# Reading an antibody interface on a lipocalin-like protein

The antibody Fv studied here covers a patch of β-strands and adjoining loops on a lipocalin-like domain-containing protein from Mesoflavibacter. This surface offers hydrophobic side chains, accessible backbone and several acidic residues. All structures and outcomes below come from computation, and none has been measured.

Target sequence: MYFNRLLLVLLCFTLWSCSNDDDNTTTDNNILIGKWLRSDYDNTYEHSIHFEDNDFGYTADKHTTAEGIVSTAISFDWSVSNNKITLVFDSHTIISNYSFTENGNLIINDLSTLEFIKQ

Starting Fv: VH: QVQLVQSGAEVKKPGASVKVSCKASGYNINFYSINWVRQATGQGLEWMGWMNLRGGFTGYAQKFQGRVTMTRNTSISTAYMELSSLRSEDTAVYYCARTANPFLISYDHAMGVWGQGTTVTVSS VL: QSVLTQPPSVSAAPGQKVTISCSGSSSNIGYFGVYWYQQLPGTAPKLLIYSNDERPSGIPDRFSGSKSGTSATLGITGLQTGDEADYYCGTSDISLNGDGVFGGGTKLTVL

Co-folded model of the target and the binder:
Amino acid sequence: MYFNRLLLVLLCFTLWSCSNDDDNTTTDNNILIGKWLRSDYDNTYEHSIHFEDNDFGYTADKHTTAEGIVSTAISFDWSVSNNKITLVFDSHTIISNYSFTENGNLIINDLSTLEFIKQ
Amino acid sequence: QVQLVQSGAEVKKPGASVKVSCKASGYNINFYSINWVRQATGQGLEWMGWMNLRGGFTGYAQKFQGRVTMTRNTSISTAYMELSSLRSEDTAVYYCARTANPFLISYDHAMGVWGQGTTVTVSS
Amino acid sequence: QSVLTQPPSVSAAPGQKVTISCSGSSSNIGYFGVYWYQQLPGTAPKLLIYSNDERPSGIPDRFSGSKSGTSATLGITGLQTGDEADYYCGTSDISLNGDGVFGGGTKLTVL
């Protein structure tokens, strides 16, 4: 008898829970924001991907030489929807599945076979 | 049509500052960088630095480090170069120029599109 | 005082060929791509060559670029009186943290 009001509340929660898909998208956006270092880095070379607010991101390559450091970067716009990430460059677009490993590393299947490590 | 349109001529006293604007149009400003180059009358080109509008990353020539500041207003597609502590030697035409290739950060400073130039006169 | 060295002037007759040299070092021309500008009197510079030898759209093939070691060359064939201008080479310099650097310019006179 006491729990009959609770069952009506649970039905309302299940309907409300269907609207939480936007919250999952927001959570993935927050997890992605930051610098991710590709796992093949060494003392002379780093490749990274950066996700920022306002749909802005860039890939970067850093080469360390005896004469100095040379860095390049190429920007993209980005979004996530339905377990896919979209990266829009000036000349092309990548639409890829993405996932996180148990260690929290990022995989973007159509970008690289290598894992990216959150920095 | 890709265009860079600069603000008008400026006359300044030594010790003042000048801020030159460069309005970009006709391309996706998110993918390219703007360089600043100056040229005194009858002299060669002198690179001052670069900035991109989307990311706001900058690189300043060592000669101007501490006197130059590059900023932007992305909502109006405009880059700015401010030079402080002006001297008579800073009298020049100041150009903005877009990179030929779509890099956010690059050491390829090849400049494919140039603004019309802004004459800055510093009279003592 | 320019990081890159160019001859101050060159001259040739209409229809002839001229080359303009640009000399640098391992930290600039030896490491990065070279670009060339034409500057007609009273105008902004115009990109002629980038990436050592590539021409932007609209630049005729009588303009050519090359690079060898720490030196670069701009070639102009079939000279026209309208080619009379200042020509600048440029690149970047890793020892200057990637700063852009220019040659001092070469005045081309078409006689």

H: and L: mark the antibody's heavy and light chains, each numbered sequentially, while target residues have no prefix. At the start, CDR-H3 lies along the target strand from V70 to S75, CDR-H1 reaches F89 and D90, CDR-H2 meets F56, Y58 and D77, and the light chain sits near E67 and V70. Each step mutates the best design so far, the parent, and is compared with it.

## 1. H:G55→F

H:G55 in CDR-H2 only grazes F56. Phenylalanine here is predicted to diminish binding, so the parent stays. The variant cannot be placed reliably on the target. The loop may need glycine's backbone freedom or lack room for a side chain.

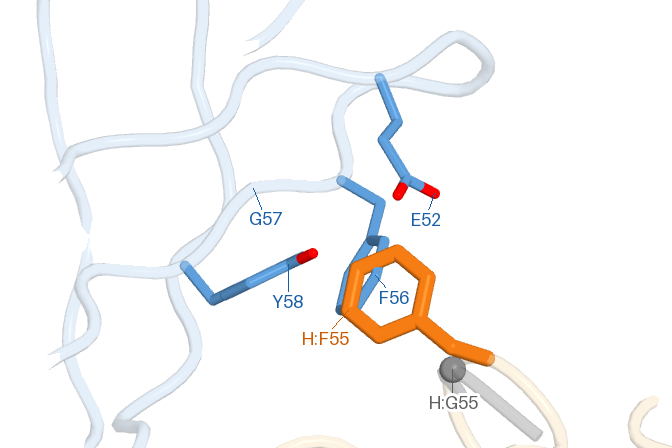
H:G55→F near E52, F56, G57 and Y58, with the old residue gray, the new one orange and target residues blue. Dashes in these pictures mark polar contacts in a single prediction; the text counts only contacts that most of the models share.

## 2. H:F103→Y

H:F103 in CDR-H3 rests against I74. Tyrosine is predicted to boost binding, and this variant becomes the parent. The ring still meets I74, and its added hydroxyl has no evident target partner, so the contacts do not explain the gain.

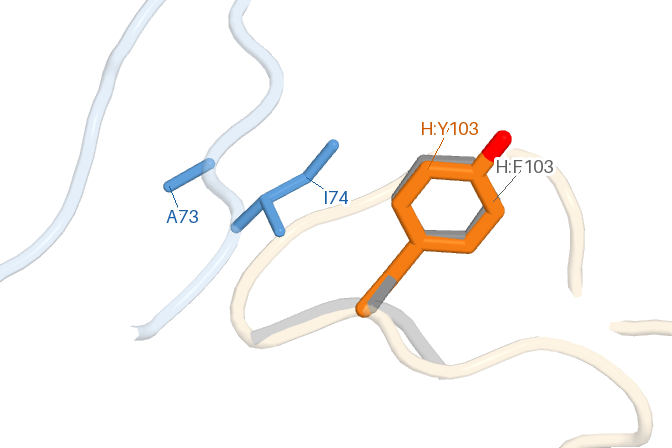
H:F103→Y beside target A73 and I74.

## 3. H:F57→I/H:P102→G

H:F57 in CDR-H2 lies against Y58, and H:P102 in CDR-H3 against D90. The pair is predicted to diminish binding sharply and is dropped. No dependable pose emerges. Lost aromatic packing, a loop loosened by glycine, or both could be responsible.

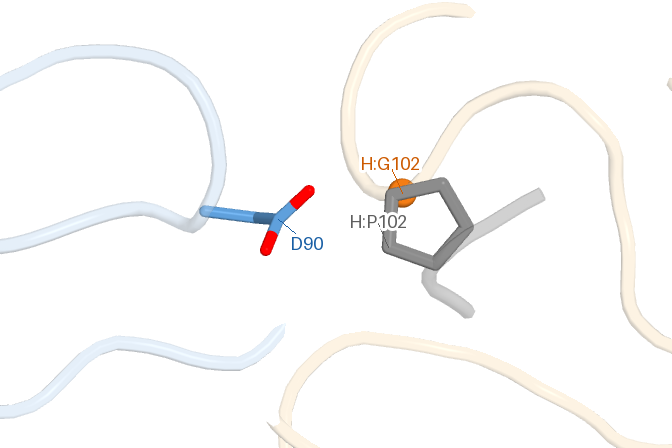
H:P102→G beside target D90.

## 4. H:F31→N/H:G55→L

H:F31 in CDR-H1 contacts S75, F89 and D90, whereas H:G55 just brushes F56. Predicted binding is greatly diminished, and the parent stands. The variant's contacts are uncertain. One mutation removes a broad nonpolar face and the other adds bulk to a loop, so either might hurt.

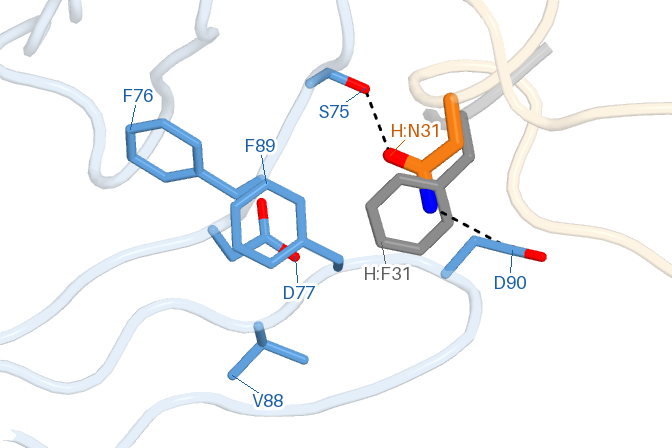
H:F31→N among target S75, F76, D77, V88, F89 and D90.

## 5. H:F31→S

Now H:F31, with its contacts to S75, F89 and D90, changes alone. Serine is predicted to diminish binding severely and is not kept. Although no trustworthy pose results, the single mutation shows that this position matters, probably because a small polar group cannot replace the ring's packing.

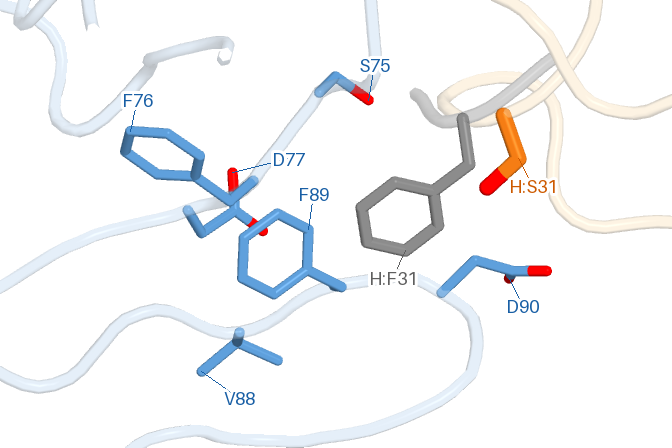
H:F31→S near target S75, F89 and D90.

## 6. H:N30→Q/H:P102→Y

H:N30 in CDR-H1 hydrogen-bonds to S75 through its backbone, and H:P102 leans on D90. Together the mutations are predicted to diminish binding strongly, leaving the parent in place. The complex is poorly defined. Glutamine could in principle keep a backbone bond, while tyrosine adds bulk and removes proline's constraint, but their effects cannot be separated.

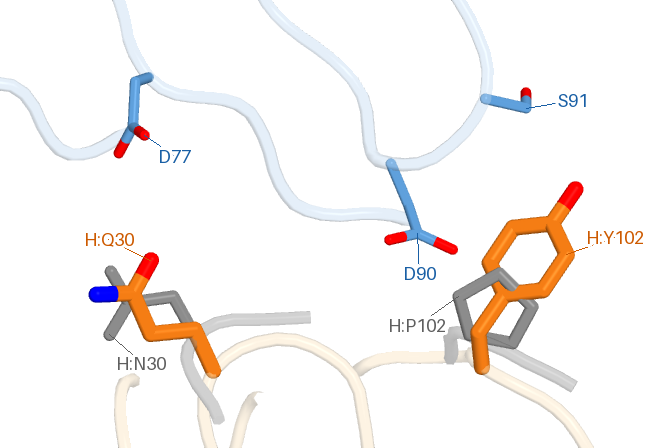
H:N30→Q/H:P102→Y with target D77, D90 and S91.

## 7. H:L104→Y/L:Y31→Q

H:L104 in CDR-H3 nestles among F56, Y58, A73, I74 and S75 and pairs its backbone with that of A73. L:Y31 in CDR-L1 only skims T65 in this parent. The variant is predicted to have much diminished binding and is set aside. With no reliable pose, crowding by tyrosine is a plausible guess, though the light-chain mutation may contribute.

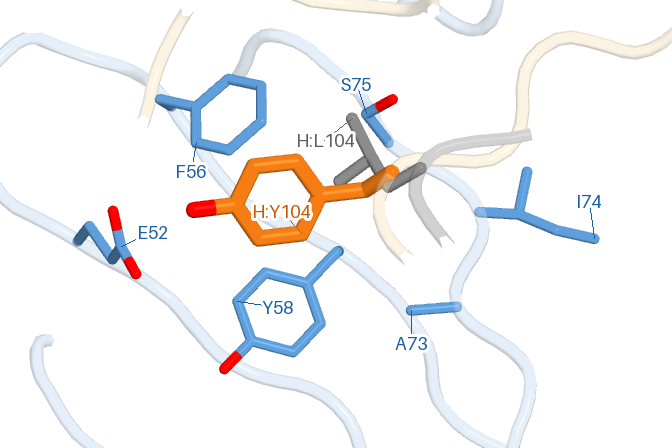
H:L104→Y among target E52, F56, Y58, A73, I74 and S75.

## 8. H:L104→I

The same leucine, lying between F56, Y58 and the A73–S75 stretch, becomes its β-branched isomer. This is predicted to boost binding and is carried forward.

H:I104 keeps the backbone bond and the packing, except with F56. Elsewhere, H:F31 reaches V88, H:Y103 reaches T72 and H:Y107 hydrogen-bonds to the I69 backbone, while L:I94 leaves V70. β-branched residues favor extended backbones, which may suit a loop paired with a strand.

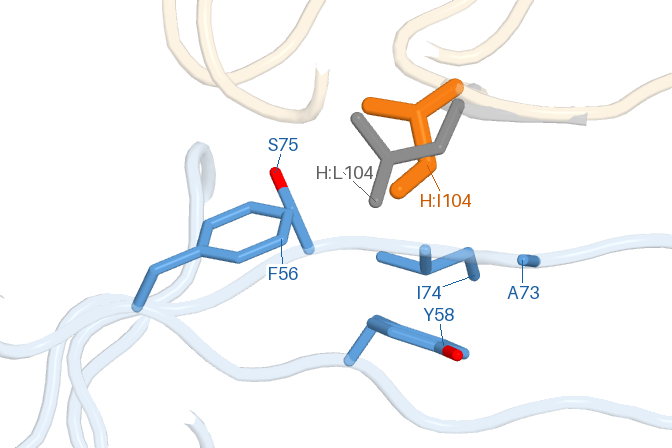
H:L104→I among target F56, Y58, A73, I74 and S75.

## 9. H:G55→D

H:G55 still makes only glancing contact with F56. Aspartate is predicted to diminish binding greatly, so glycine remains. The variant has no convincing placement. Charge may add a penalty near this acidic surface, but a need for glycine's size or flexibility would fit the phenylalanine and leucine variants too.

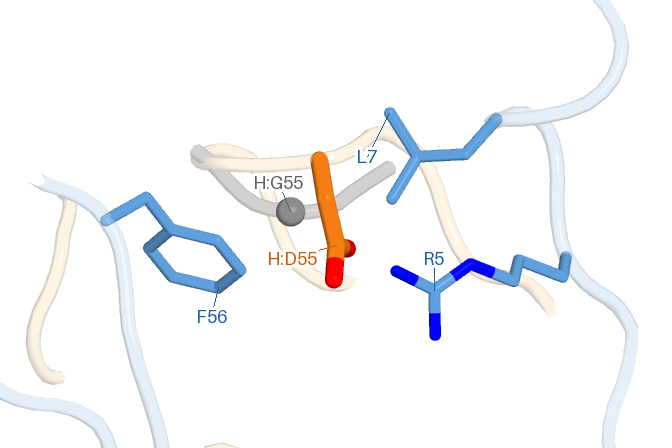
H:G55→D with target R5, L7 and F56.

## 10. H:W50→Y/L:I94→R

H:W50 in CDR-H2 has no consistent target contact, and L:I94 in CDR-L3 touches E67. The prediction is for sharply diminished binding, and neither mutation is kept. Arginine might seem a good partner for E67, but no dependable pose supports a salt bridge. Lost isoleucine packing or weaker support of the loops by position H:50 could explain the result.

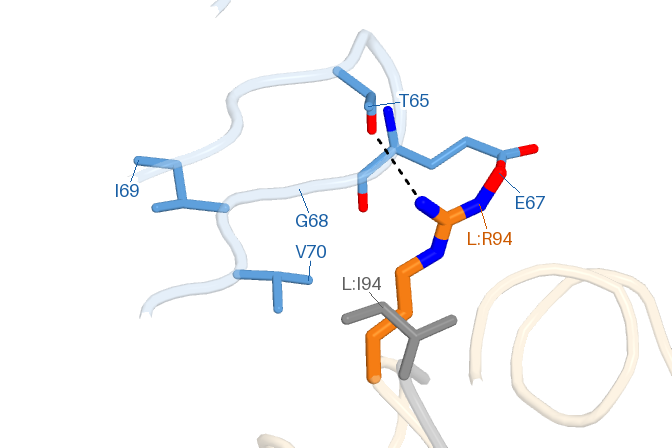
L:I94→R near target T65, E67, G68, I69 and V70.

## 11. H:F57→W/H:Y107→F

In this parent, H:F57 lies against F56 and Y58. H:Y107 in CDR-H3 touches V70 and hydrogen-bonds to the I69 backbone. The pair is predicted to boost binding, giving a new parent.

Both new rings keep their packing partners, but the I69 bond disappears and the pose shifts. H:I104 regains F56, H:F31 loses V88, and H:R54 trades a hydrogen bond to the N54 backbone for one to S75. The larger indole may cover the aromatic patch better, although neither mutation can be credited alone.

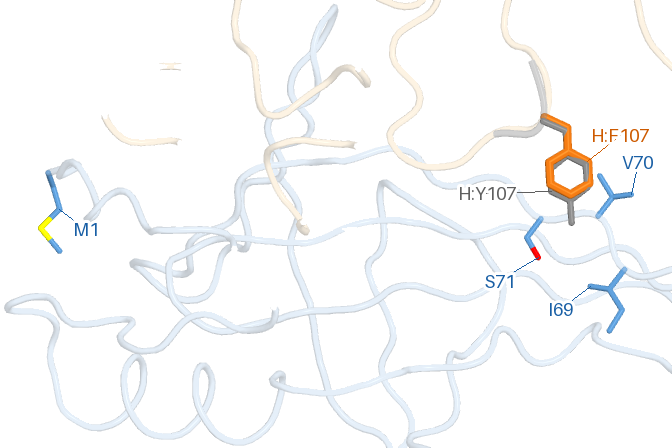
H:Y107→F with target M1, I69, V70 and S71.

## 12. H:S106→Y

H:S106 in CDR-H3 lightly brushes S71 and T72. Tyrosine is predicted to diminish binding substantially, and the parent is retained. The new contacts are unclear, but a position this close to the strand may have room only for a small residue.

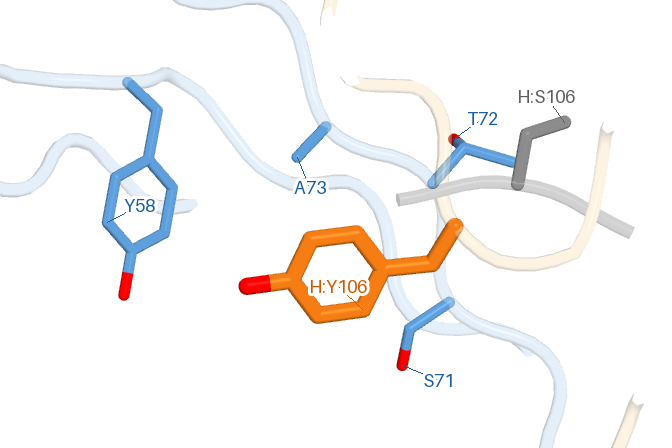
H:S106→Y near target Y58, S71, T72 and A73.

## 13. H:F31→I/L:Y31→D

H:F31 now contacts S75, F76, F89 and D90, while L:Y31 hydrogen-bonds to T65 and rests on V70. Replacing both is predicted to diminish binding heavily, so both stay. No pose is well supported. Isoleucine may lack the ring's reach, and aspartate may be a poor neighbor for nonpolar V70.

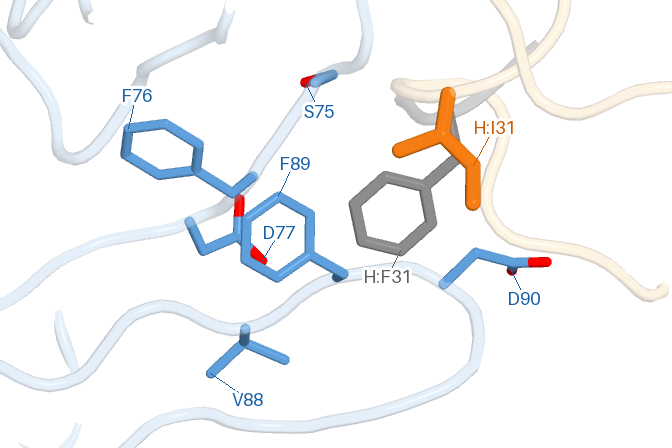
H:F31→I near target S75, F76, F89 and D90.

## 14. H:I105→N

H:I105 in CDR-H3 lies against T72 and A73 and shares a backbone hydrogen bond with A73. Asparagine is predicted to diminish binding and is not adopted. The backbone bond survives but the packing is lost, and H:R54 switches from S75 back to the N54 backbone. Nonpolar contact therefore seems to add something beyond backbone pairing.

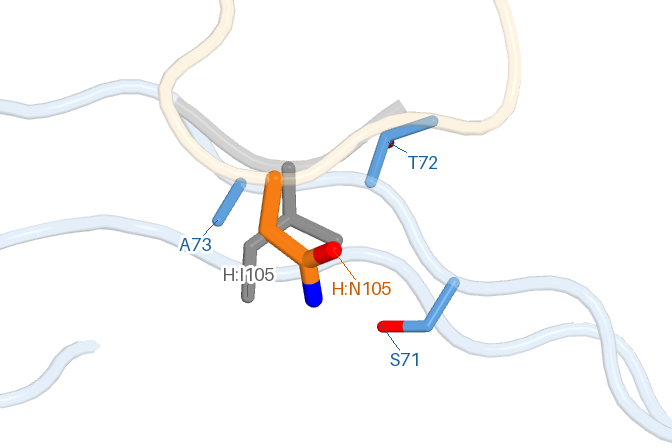
H:I105→N beside target S71, T72 and A73.

## 15. H:Y32→I

H:Y32 in CDR-H1 both touches D90 and hydrogen-bonds to it. With isoleucine, predicted binding is severely diminished, and the parent holds. The variant's placement is uncertain, but isoleucine's side chain cannot donate a hydrogen bond to a carboxylate, a likely part of the cost.

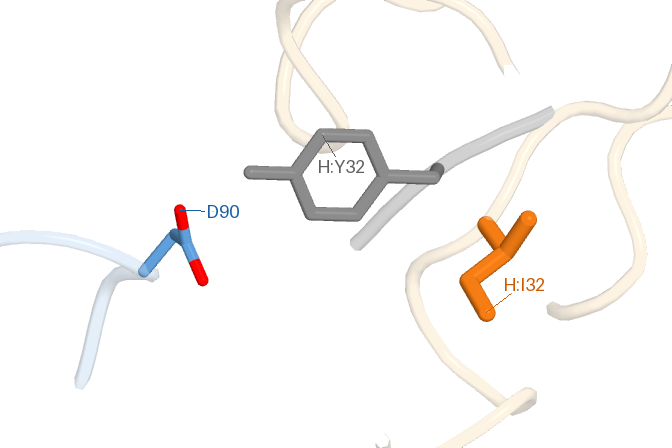
H:Y32→I beside target D90.

## 16. H:P102→G/H:S106→H

H:P102 rests on D90, and H:S106 grazes S71 and T72. This combination is predicted to diminish binding greatly and is discarded. It yields no reliable complex. Lost rigidity and added bulk would each agree with earlier steps, but their shares are unknown.

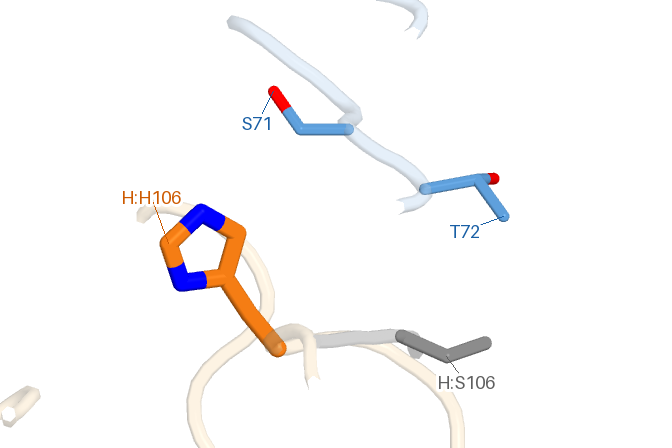
H:S106→H beside target S71 and T72.

## 17. H:F31→W/H:F107→Y

H:F31 sits against S75, F76, F89 and D90, and H:F107 against V70. The mutations are predicted to diminish binding sharply, so the parent is unchanged. The pose is again unresolved. Earlier parents tolerated H:Y107, which casts suspicion on tryptophan's bulk without isolating it.

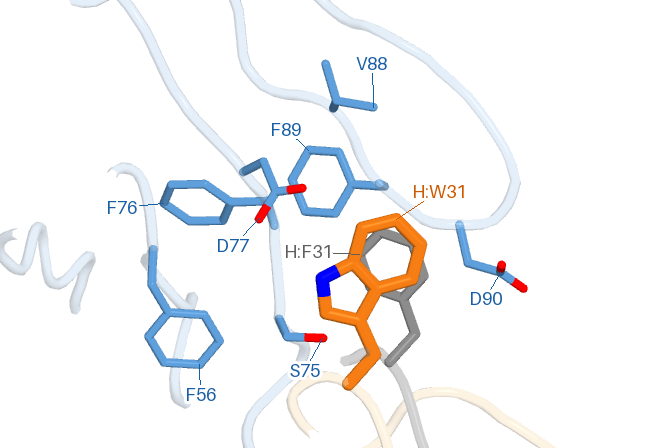
H:F31→W near target S75, F76, F89 and D90.

## What the predictions favor

Best design: VH: QVQLVQSGAEVKKPGASVKVSCKASGYNINFYSINWVRQATGQGLEWMGWMNLRGGWTGYAQKFQGRVTMTRNTSISTAYMELSSLRSEDTAVYYCARTANPYIISFDHAMGVWGQGTTVTVSS VL: QSVLTQPPSVSAAPGQKVTISCSGSSSNIGYFGVYWYQQLPGTAPKLLIYSNDERPSGIPDRFSGSKSGTSATLGITGLQTGDEADYYCGTSDISLNGDGVFGGGTKLTVL

This design carries H:F57→W/H:F103→Y/H:L104→I/H:Y107→F. Together these are predicted to boost binding greatly over the start, with moderate confidence in the modelled interface.

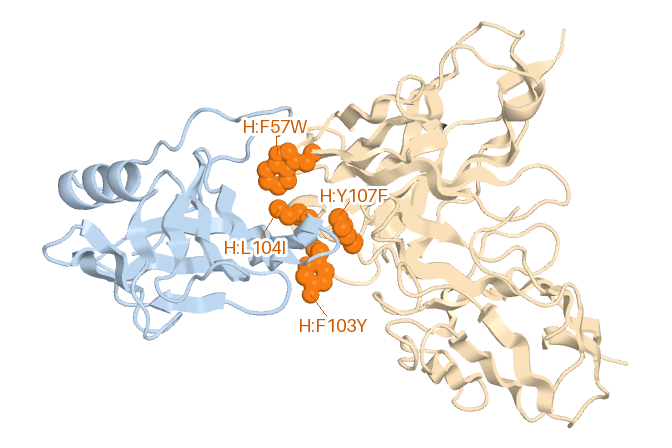
The final complex, with the target pale blue, the binder pale orange and side chains that differ from the start as orange spheres.

The predictions favor a CDR-H3 that pairs its backbone with A73 and covers the strand with nonpolar side chains: isoleucine at H:104 and H:105, flanked by H:Y103 on T72 and I74 and H:F107 on V70. Around it, they favor phenylalanine at H:31 against F76 and F89, a hydrogen-bonding tyrosine at H:32 for D90, and an aromatic ring at H:57 over F56 and Y58. H:R54 supplies a salt bridge to D77, though it is never varied.

The predictions argue against replacing H:G55, enlarging H:S106, or putting small polar residues at H:31 or H:105. On the weaker evidence of paired mutations, they also favor keeping H:P102, H:W50, L:Y31 and L:I94, and avoiding tryptophan at H:31 and tyrosine at H:104.